# Substitutions in a nanobody against a Bacteroidota Hsp90 ATPase activator homologue

The target was an Activator of Hsp90 ATPase homologue 1/2-like C-terminal domain-containing protein from Bacteroidota.

Target sequence: MIVTGDHLFTNTMKDFTKYYIIPAQPAEIYIALTNPATIQLWTGQKADMSTVPGSEFSLWNDSIAGRNIEFEDGKKIVQEWYFGDQEEESIVTIKLHPHKSGTSVELRHTNIPDSEFEDIVEGWDEVYFGSLLEFYDEE

Starting nanobody (VHH): QLQLVESGGGLVQAGGSMRLSCAASGTISRYVVGWHRQAPGKQRELVAKILGTSTYYDDSVKGRFTISRDNTKNTVYLQMNSLKVEDTAVYYCAAKTVGFIPEYYWGQGTQVTVSS

Structure prediction before any mutation:
Amino acid sequence: MIVTGDHLFTNTMKDFTKYYIIPAQPAEIYIALTNPATIQLWTGQKADMSTVPGSEFSLWNDSIAGRNIEFEDGKKIVQEWYFGDQEEESIVTIKLHPHKSGTSVELRHTNIPDSEFEDIVEGWDEVYFGSLLEFYDEE
Amino acid sequence: QLQLVESGGGLVQAGGSMRLSCAASGTISRYVVGWHRQAPGKQRELVAKILGTSTYYDDSVKGRFTISRDNTKNTVYLQMNSLKVEDTAVYYCAAKTVGFIPEYYWGQGTQVTVSS
Repeated sequence: MIVTGDHLFTNTMKDFTKYYIIPAQPAEIYIALTNPATIQLWTGQKADMSTVPGSEFSLWNDSIAGRNIEFEDGKKIVQEWYFGDQEEESIVTIKLHPHKSGTSVELRHTNIPDSEFEDIVEGWDEVYFGSLLEFYDEE
Repeated sequence: QLQLVESGGGLVQAGGSMRLSCAASGTISRYVVGWHRQAPGKQRELVAKILGTSTYYDDSVKGRFTISRDNTKNTVYLQMNSLKVEDTAVYYCAAKTVGFIPEYYWGQGTQVTVSS
């Protein structure tokens, strides 16, 4: 039994996993997620991004920031997303799987602070992947 | 709603030092907190920001300015060393939430004037 209250915090962080079908090839999506000019096209927001492990990045006009960890060209992106003071790093892993309708994008986001969890999940669905889907639907 | 109050500004000679403080009305540990400045006739620009242990500095202030945070006092500091006349500006404390649609909070500013 989990007891919630000011003095008992048994789950202060949450994980989120979801698959998104995007009608584009894995290589196209990889570029869309890693090339700063392309990110700015589908987000409409300022971005600073590279594929250099250890480099810092910013998305959505500096409201999302973090550090790049690992890249596999056309296949995988691993990043730490910054949420301030927390015990565990918040890690985003994006894997790109070929799919008959384009790409099955596998998102795993670990250690999201409870206070931000619902907003982050809604943002993944409606802002991040919602915008990416609109970008390719217009093509 | 988070409130931010800057203090510590004033007149200083070039080459001197000054420390700005930004006192927050509540817990700031999960905010991106930063200092921006606006010189006469110029747009407001980011000077430095801090989130957790991660810091950023504009190239014009690297090595001269240090941002730091005391979470127990809900206060962020900007230590400014080797000040130059071009550092003259109104300095603003700002905080924003992390996420896709952030909320922004600004202080009213404190004047820093560097005389030659």

The starting design set F100 of CDR3 in a largely hydrophobic pocket formed by target W60, I64, W81, I120, G123, W124, V127 and Y128. Beside it, G99 made a backbone hydrogen bond with target S63, and V98 lay against target F83. L51 of CDR2 rested on target Y82 and G84, while S29 of CDR1 and framework residues R69 and N71 gathered around target D85.

All structures and binding effects described here were computed, not measured. Numbering is sequential along each chain, and substitutions always refer to the nanobody. Each mutant was built on and compared with the template, the best design up to that point.

## K96N/T97S/F100V

Predicted affinity was lower for K96N/T97S/F100V. K96 and T97 had only grazed the target around its S63, whereas F100 had filled the pocket. Losing that ring was the likeliest cause, although the mutant could not be placed reliably.

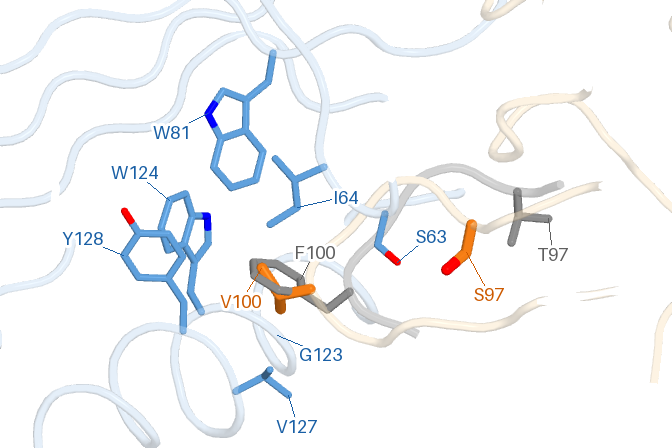
F100V and T97S near target S63, W81 and W124, with old side chains gray, new ones orange and target residues blue. Each close-up shows one of several predicted models, with close polar atoms joined by dashes; only those that persist from model to model count as bonds in the text.

## S54M

S54M improved the modelled interface and became the template. The CDR2 serine had scarcely reached target E56 and Y82, but the longer methionine lay against target D48, E56 and F57. The nanobody also shifted: R30 gained a salt bridge with target E80, while R69 and N71 lost their bonds to target D85. The benefit may have come from added packing, the new position or both.

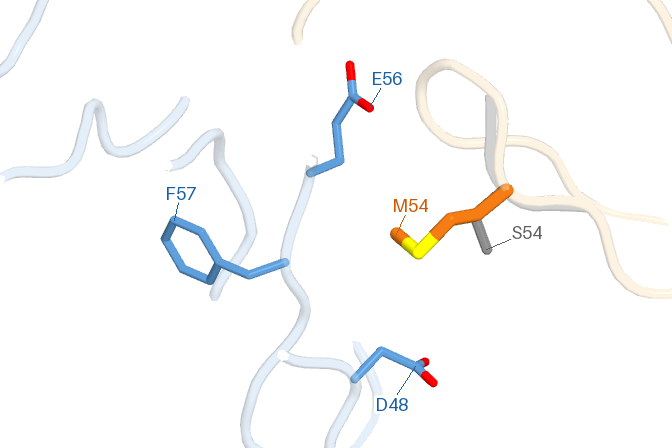
S54M beside target D48, E56 and F57, with the old nanobody laid onto the new pose.

## F100M

With F100M, predicted affinity was lower, and no dependable pose emerged. Methionine is hydrophobic but flexible, and probably replaced a flat ring poorly among target W60, W81 and Y128.

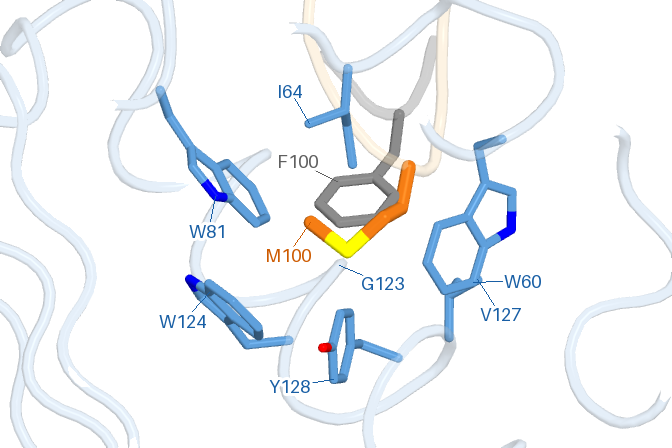
F100M among target W60, I64, W81 and Y128.

## T27K/V32Y/T53S/I101Y

T27K/V32Y/T53S/I101Y gave higher predicted affinity and was carried forward with M54. I101 had made no lasting contact, whereas Y101 lay on target helix residues E122, G123 and V127, where the glycine plausibly left room for a ring. Y32 kept the contact with target D62, S53 stayed peripheral, and K27 lost the threonine's contact with target D85.

The pose moved, giving S29 and N71 hydrogen bonds to target D85 and breaking the salt bridge between R30 and target E80. Y101 was a likely contributor, but its effect was not isolated.

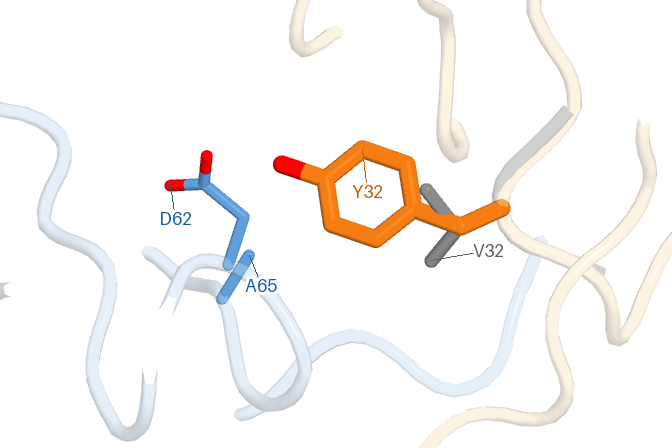
V32Y near target D62 and A65, with the old nanobody laid onto the new pose.

## K27T/S29F/Y101I

The modelled interface deteriorated sharply with K27T/S29F/Y101I, leaving no trustworthy pose. Reverting Y101 took the ring off the target helix, and a bulky F29 may have disturbed the backbone hydrogen bond to target D85.

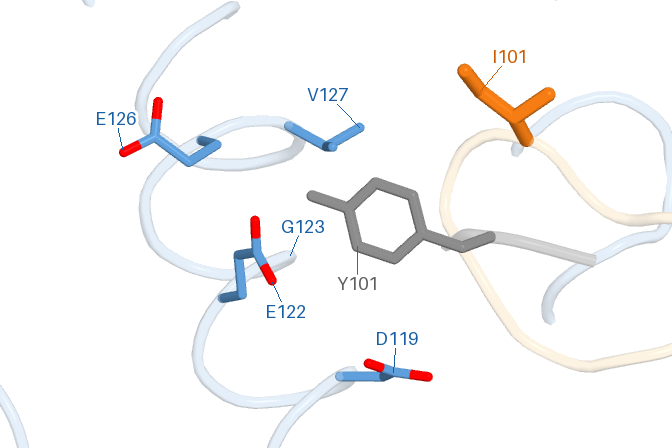
Y101I, overlaid on the template's pose, near target E122, G123 and V127.

## F100W

F100W lowered predicted affinity. Tryptophan kept most pocket contacts and added a hydrogen bond to the backbone of target I120, but no longer touched target W124. The nanobody shifted, regaining the R30 salt bridge to target E80 while losing the S29 bond to target D85. The larger ring may have fitted only at a cost elsewhere.

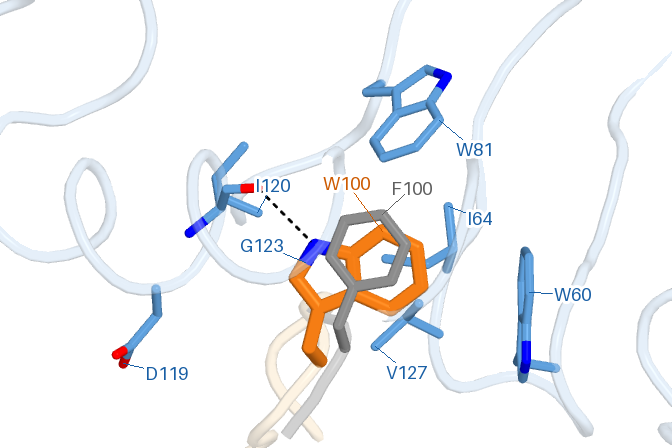
F100W among target W60, W81, I120 and V127.

## Y32H/L51Y/G99A/Y101R

Predicted affinity fell with Y32H/L51Y/G99A/Y101R, despite new polar contacts. H32 hydrogen-bonded to the backbone of target D62 and S63, Y51 bonded to that of target Y82 through G84, and R101 formed a salt bridge with target E126.

However, A99 lost the glycine's backbone bond to target S63, and R101 gave up packing on target E122 and G123. Polar groups must shed water to pair, so the new bonds may not have repaid these losses.

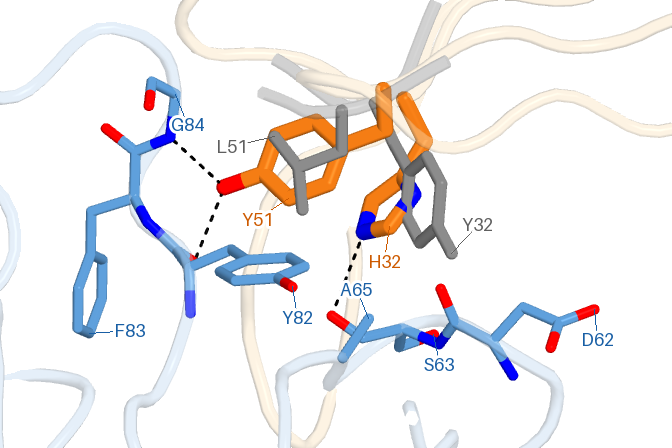
L51Y and Y32H near target D62, S63, Y82 and G84.

## T97S/G99S/F100P/P102D

T97S/G99S/F100P/P102D had far lower predicted affinity and could not be positioned with confidence. It removed the pocket-filling ring and the glycine bonded to target S63. Because glycine and proline strongly influence backbone shape, CDR3 may also have been distorted.

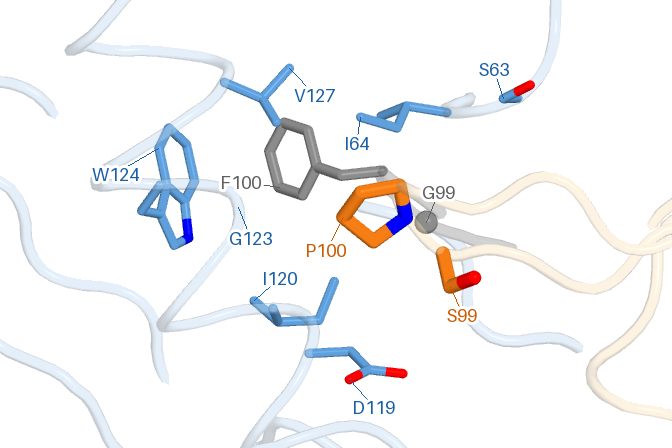
F100P and G99S, overlaid on the template's pose, near target S63, I64 and W124.

## R30H/G52K/F100Q

R30H/G52K/F100Q made the modelled interface much worse, and its placement was uncertain. In the template, R30 had touched target P113 and G52 had lacked a stable partner. Offering polar glutamine to the hydrophobic pocket seemed the most damaging change, though the effects could not be separated.

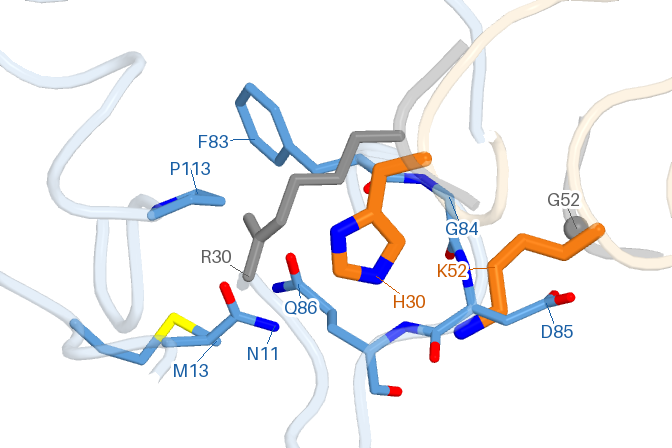
R30H and G52K, overlaid on the template's pose, near target G84, Q86 and P113.

## Y32W/L51I/S53G/F100L

A large drop in predicted affinity followed Y32W/L51I/S53G/F100L. The substitutions altered residues facing target D62, Y82 and the pocket all at once. Without a reliable pose, the contacts could not show which mattered most.

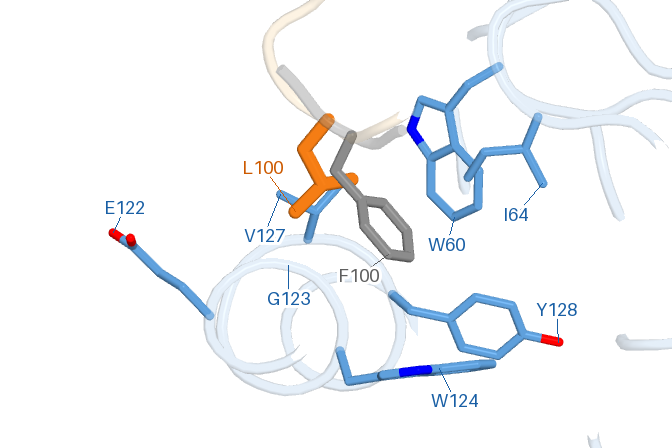
F100L, overlaid on the template's pose, among target W60, W124 and Y128.

## R30L/K96E/F100D

For R30L/K96E/F100D, predicted affinity was far lower, with no convincing pose. K96 had hydrogen-bonded to the backbone of target N61, next to the target's acidic D62. Glutamate there may have been repelled, and burying aspartate in place of F100 would be expected to be costly.

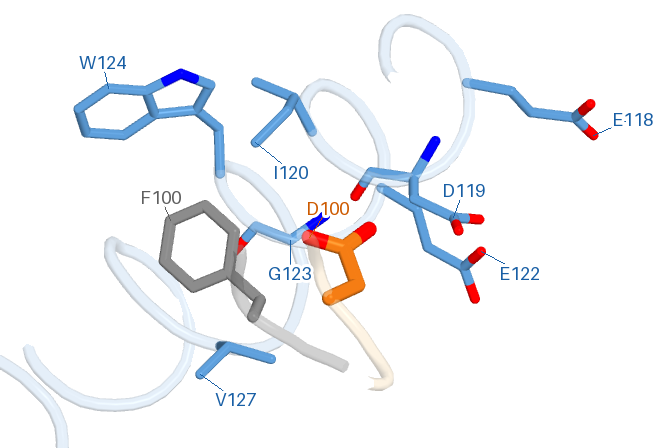
F100D, overlaid on the template's pose, near target D119, I120 and W124.

## R30S/T55K/Y101T

The modelled interface deteriorated with R30S/T55K/Y101T. T101 hydrogen-bonded to target D119 but lost the tyrosine's packing along the helix. S30 only brushed target F83 and G84, position 55 remained unengaged, and K49 stopped packing against target D62. Exchanging a broad ring contact for a polar bond again appeared a poor trade.

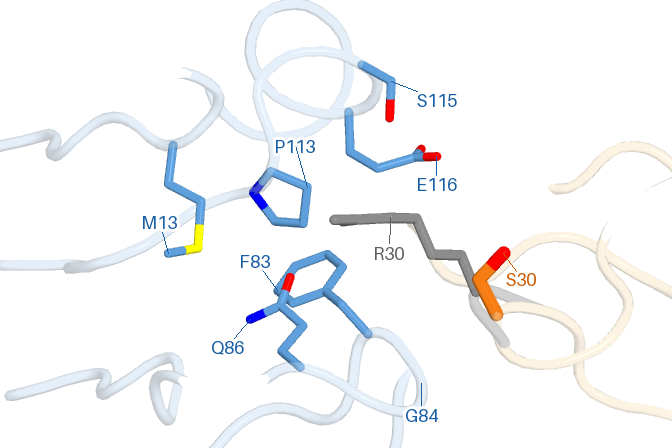
R30S near target F83, G84 and P113.

## K49R/K96Q/V98Y/F100V

K49R/K96Q/V98Y/F100V lowered predicted affinity greatly and left the pose unresolved. The lysines had engaged target D62 and N61, and V98 had rested on target F83. Disturbing these contacts may have compounded the loss of F100.

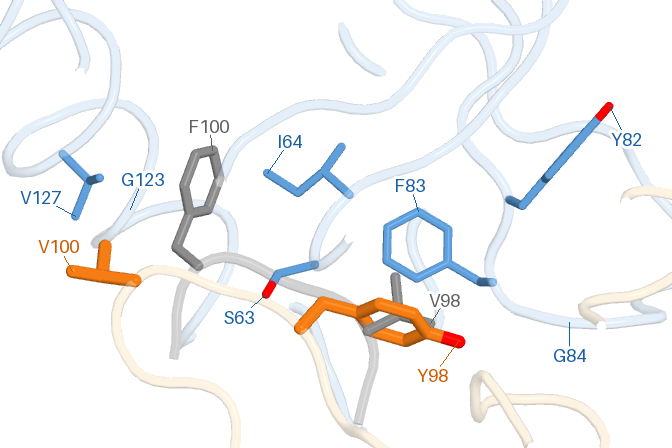
F100V and V98Y, overlaid on the template's pose, near target I64, F83 and V127.

## F100L

F100L alone gave far lower predicted affinity and no reliable placement. Branched leucine apparently could not reproduce the ring's fit against the pocket's aromatic walls. This substitution could therefore have accounted for the decline of Y32W/L51I/S53G/F100L, leaving its companions unjudged.

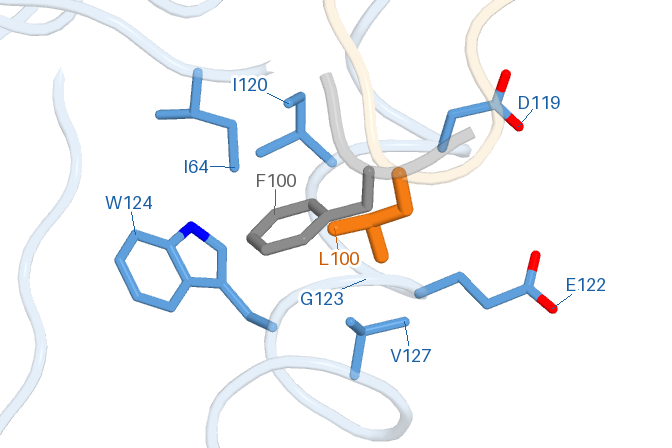
F100L, overlaid on the template's pose, near target I64, I120 and W124.

## R30Q/L51I/G52K

Predicted affinity was higher with R30Q/L51I/G52K, which became the template. Where glycine had offered no side chain, K52 formed a salt bridge with target E80, lay along target Y82 and hydrogen-bonded to the backbone of target Q86. Lysine suits such a site, having a hydrocarbon stem and a charged tip.

I51 kept target Y82 and added target A65, while Q30 made only glancing contacts. Y32 moved from target D62 to target Y82 and G84. No substitution could be credited alone, but I51 and K52 had each appeared in poorer mutants lacking F100, which may have masked their value.

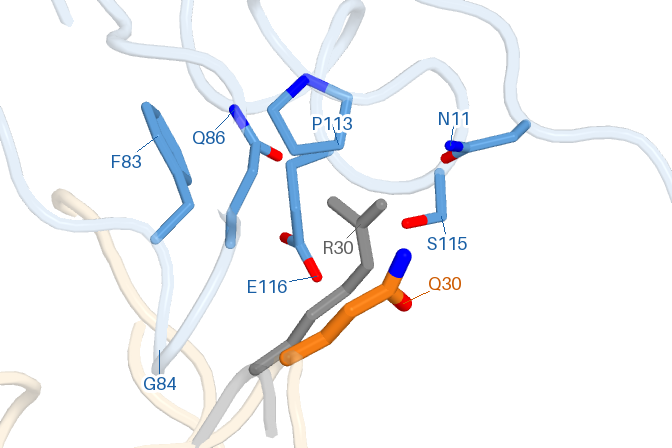
R30Q near target F83, G84, P113 and S115.

## F100W with Q30/I51/K52

On this template, F100W worsened the modelled interface. Tryptophan touched the same pocket residues as phenylalanine, but neighbouring Y101 lost its packing on target D119, E122 and G123. As before, the extra bulk seemed to exact its price outside the pocket.

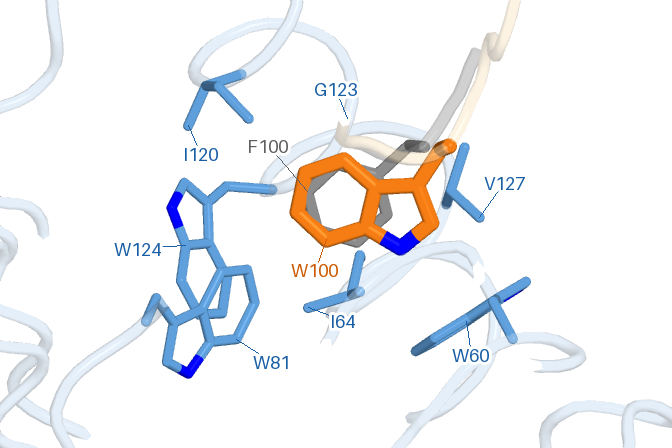
F100W among target W60, W81, I120 and W124.

## The final design

The best design carried T27K/R30Q/V32Y/L51I/G52K/T53S/S54M/I101Y. Its predicted affinity was far higher than that of the start, although its interface was modelled with only moderate confidence.

Final sequence: QLQLVESGGGLVQAGGSMRLSCAASGKISQYYVGWHRQAPGKQRELVAKIIKSMTYYDDSVKGRFTISRDNTKNTVYLQMNSLKVEDTAVYYCAAKTVGFYPEYYWGQGTQVTVSS

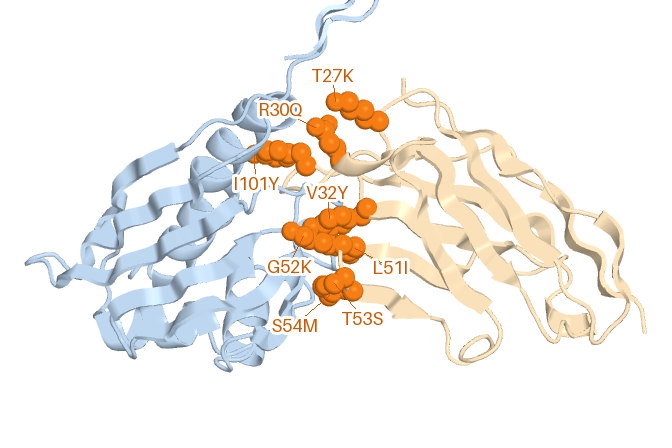
The whole final complex, with the target pale blue, the nanobody pale orange and side chains that differ from the start as orange spheres.

## What this target wants from a binder

Above all, the predictions favored phenylalanine at nanobody position 100, in the pocket lined by target W60, W81, W124 and Y128. Methionine, leucine and tryptophan each fared worse alone, and every combination that replaced F100 also declined. Around it, the favored designs kept glycine at 99, bonded to target S63, and valine at 98 against target F83, and gained tyrosine at 101 on the target helix.

At a second patch, around target E56, E80 and Y82, the predictions favored methionine at nanobody position 54 and, on evidence from combined substitutions only, tyrosine at 32, isoleucine at 51 and lysine at 52. Polar contacts completed the interface, with K49 and K96 meeting target D62, and S29 and N71 meeting target D85.

The predictions argued against resizing F100 or making it polar. More tentatively, they disfavored reshaping the CDR3 backbone, placing acidic side chains near target D62, and trading the packing of Y101 for a hydrogen bond or salt bridge.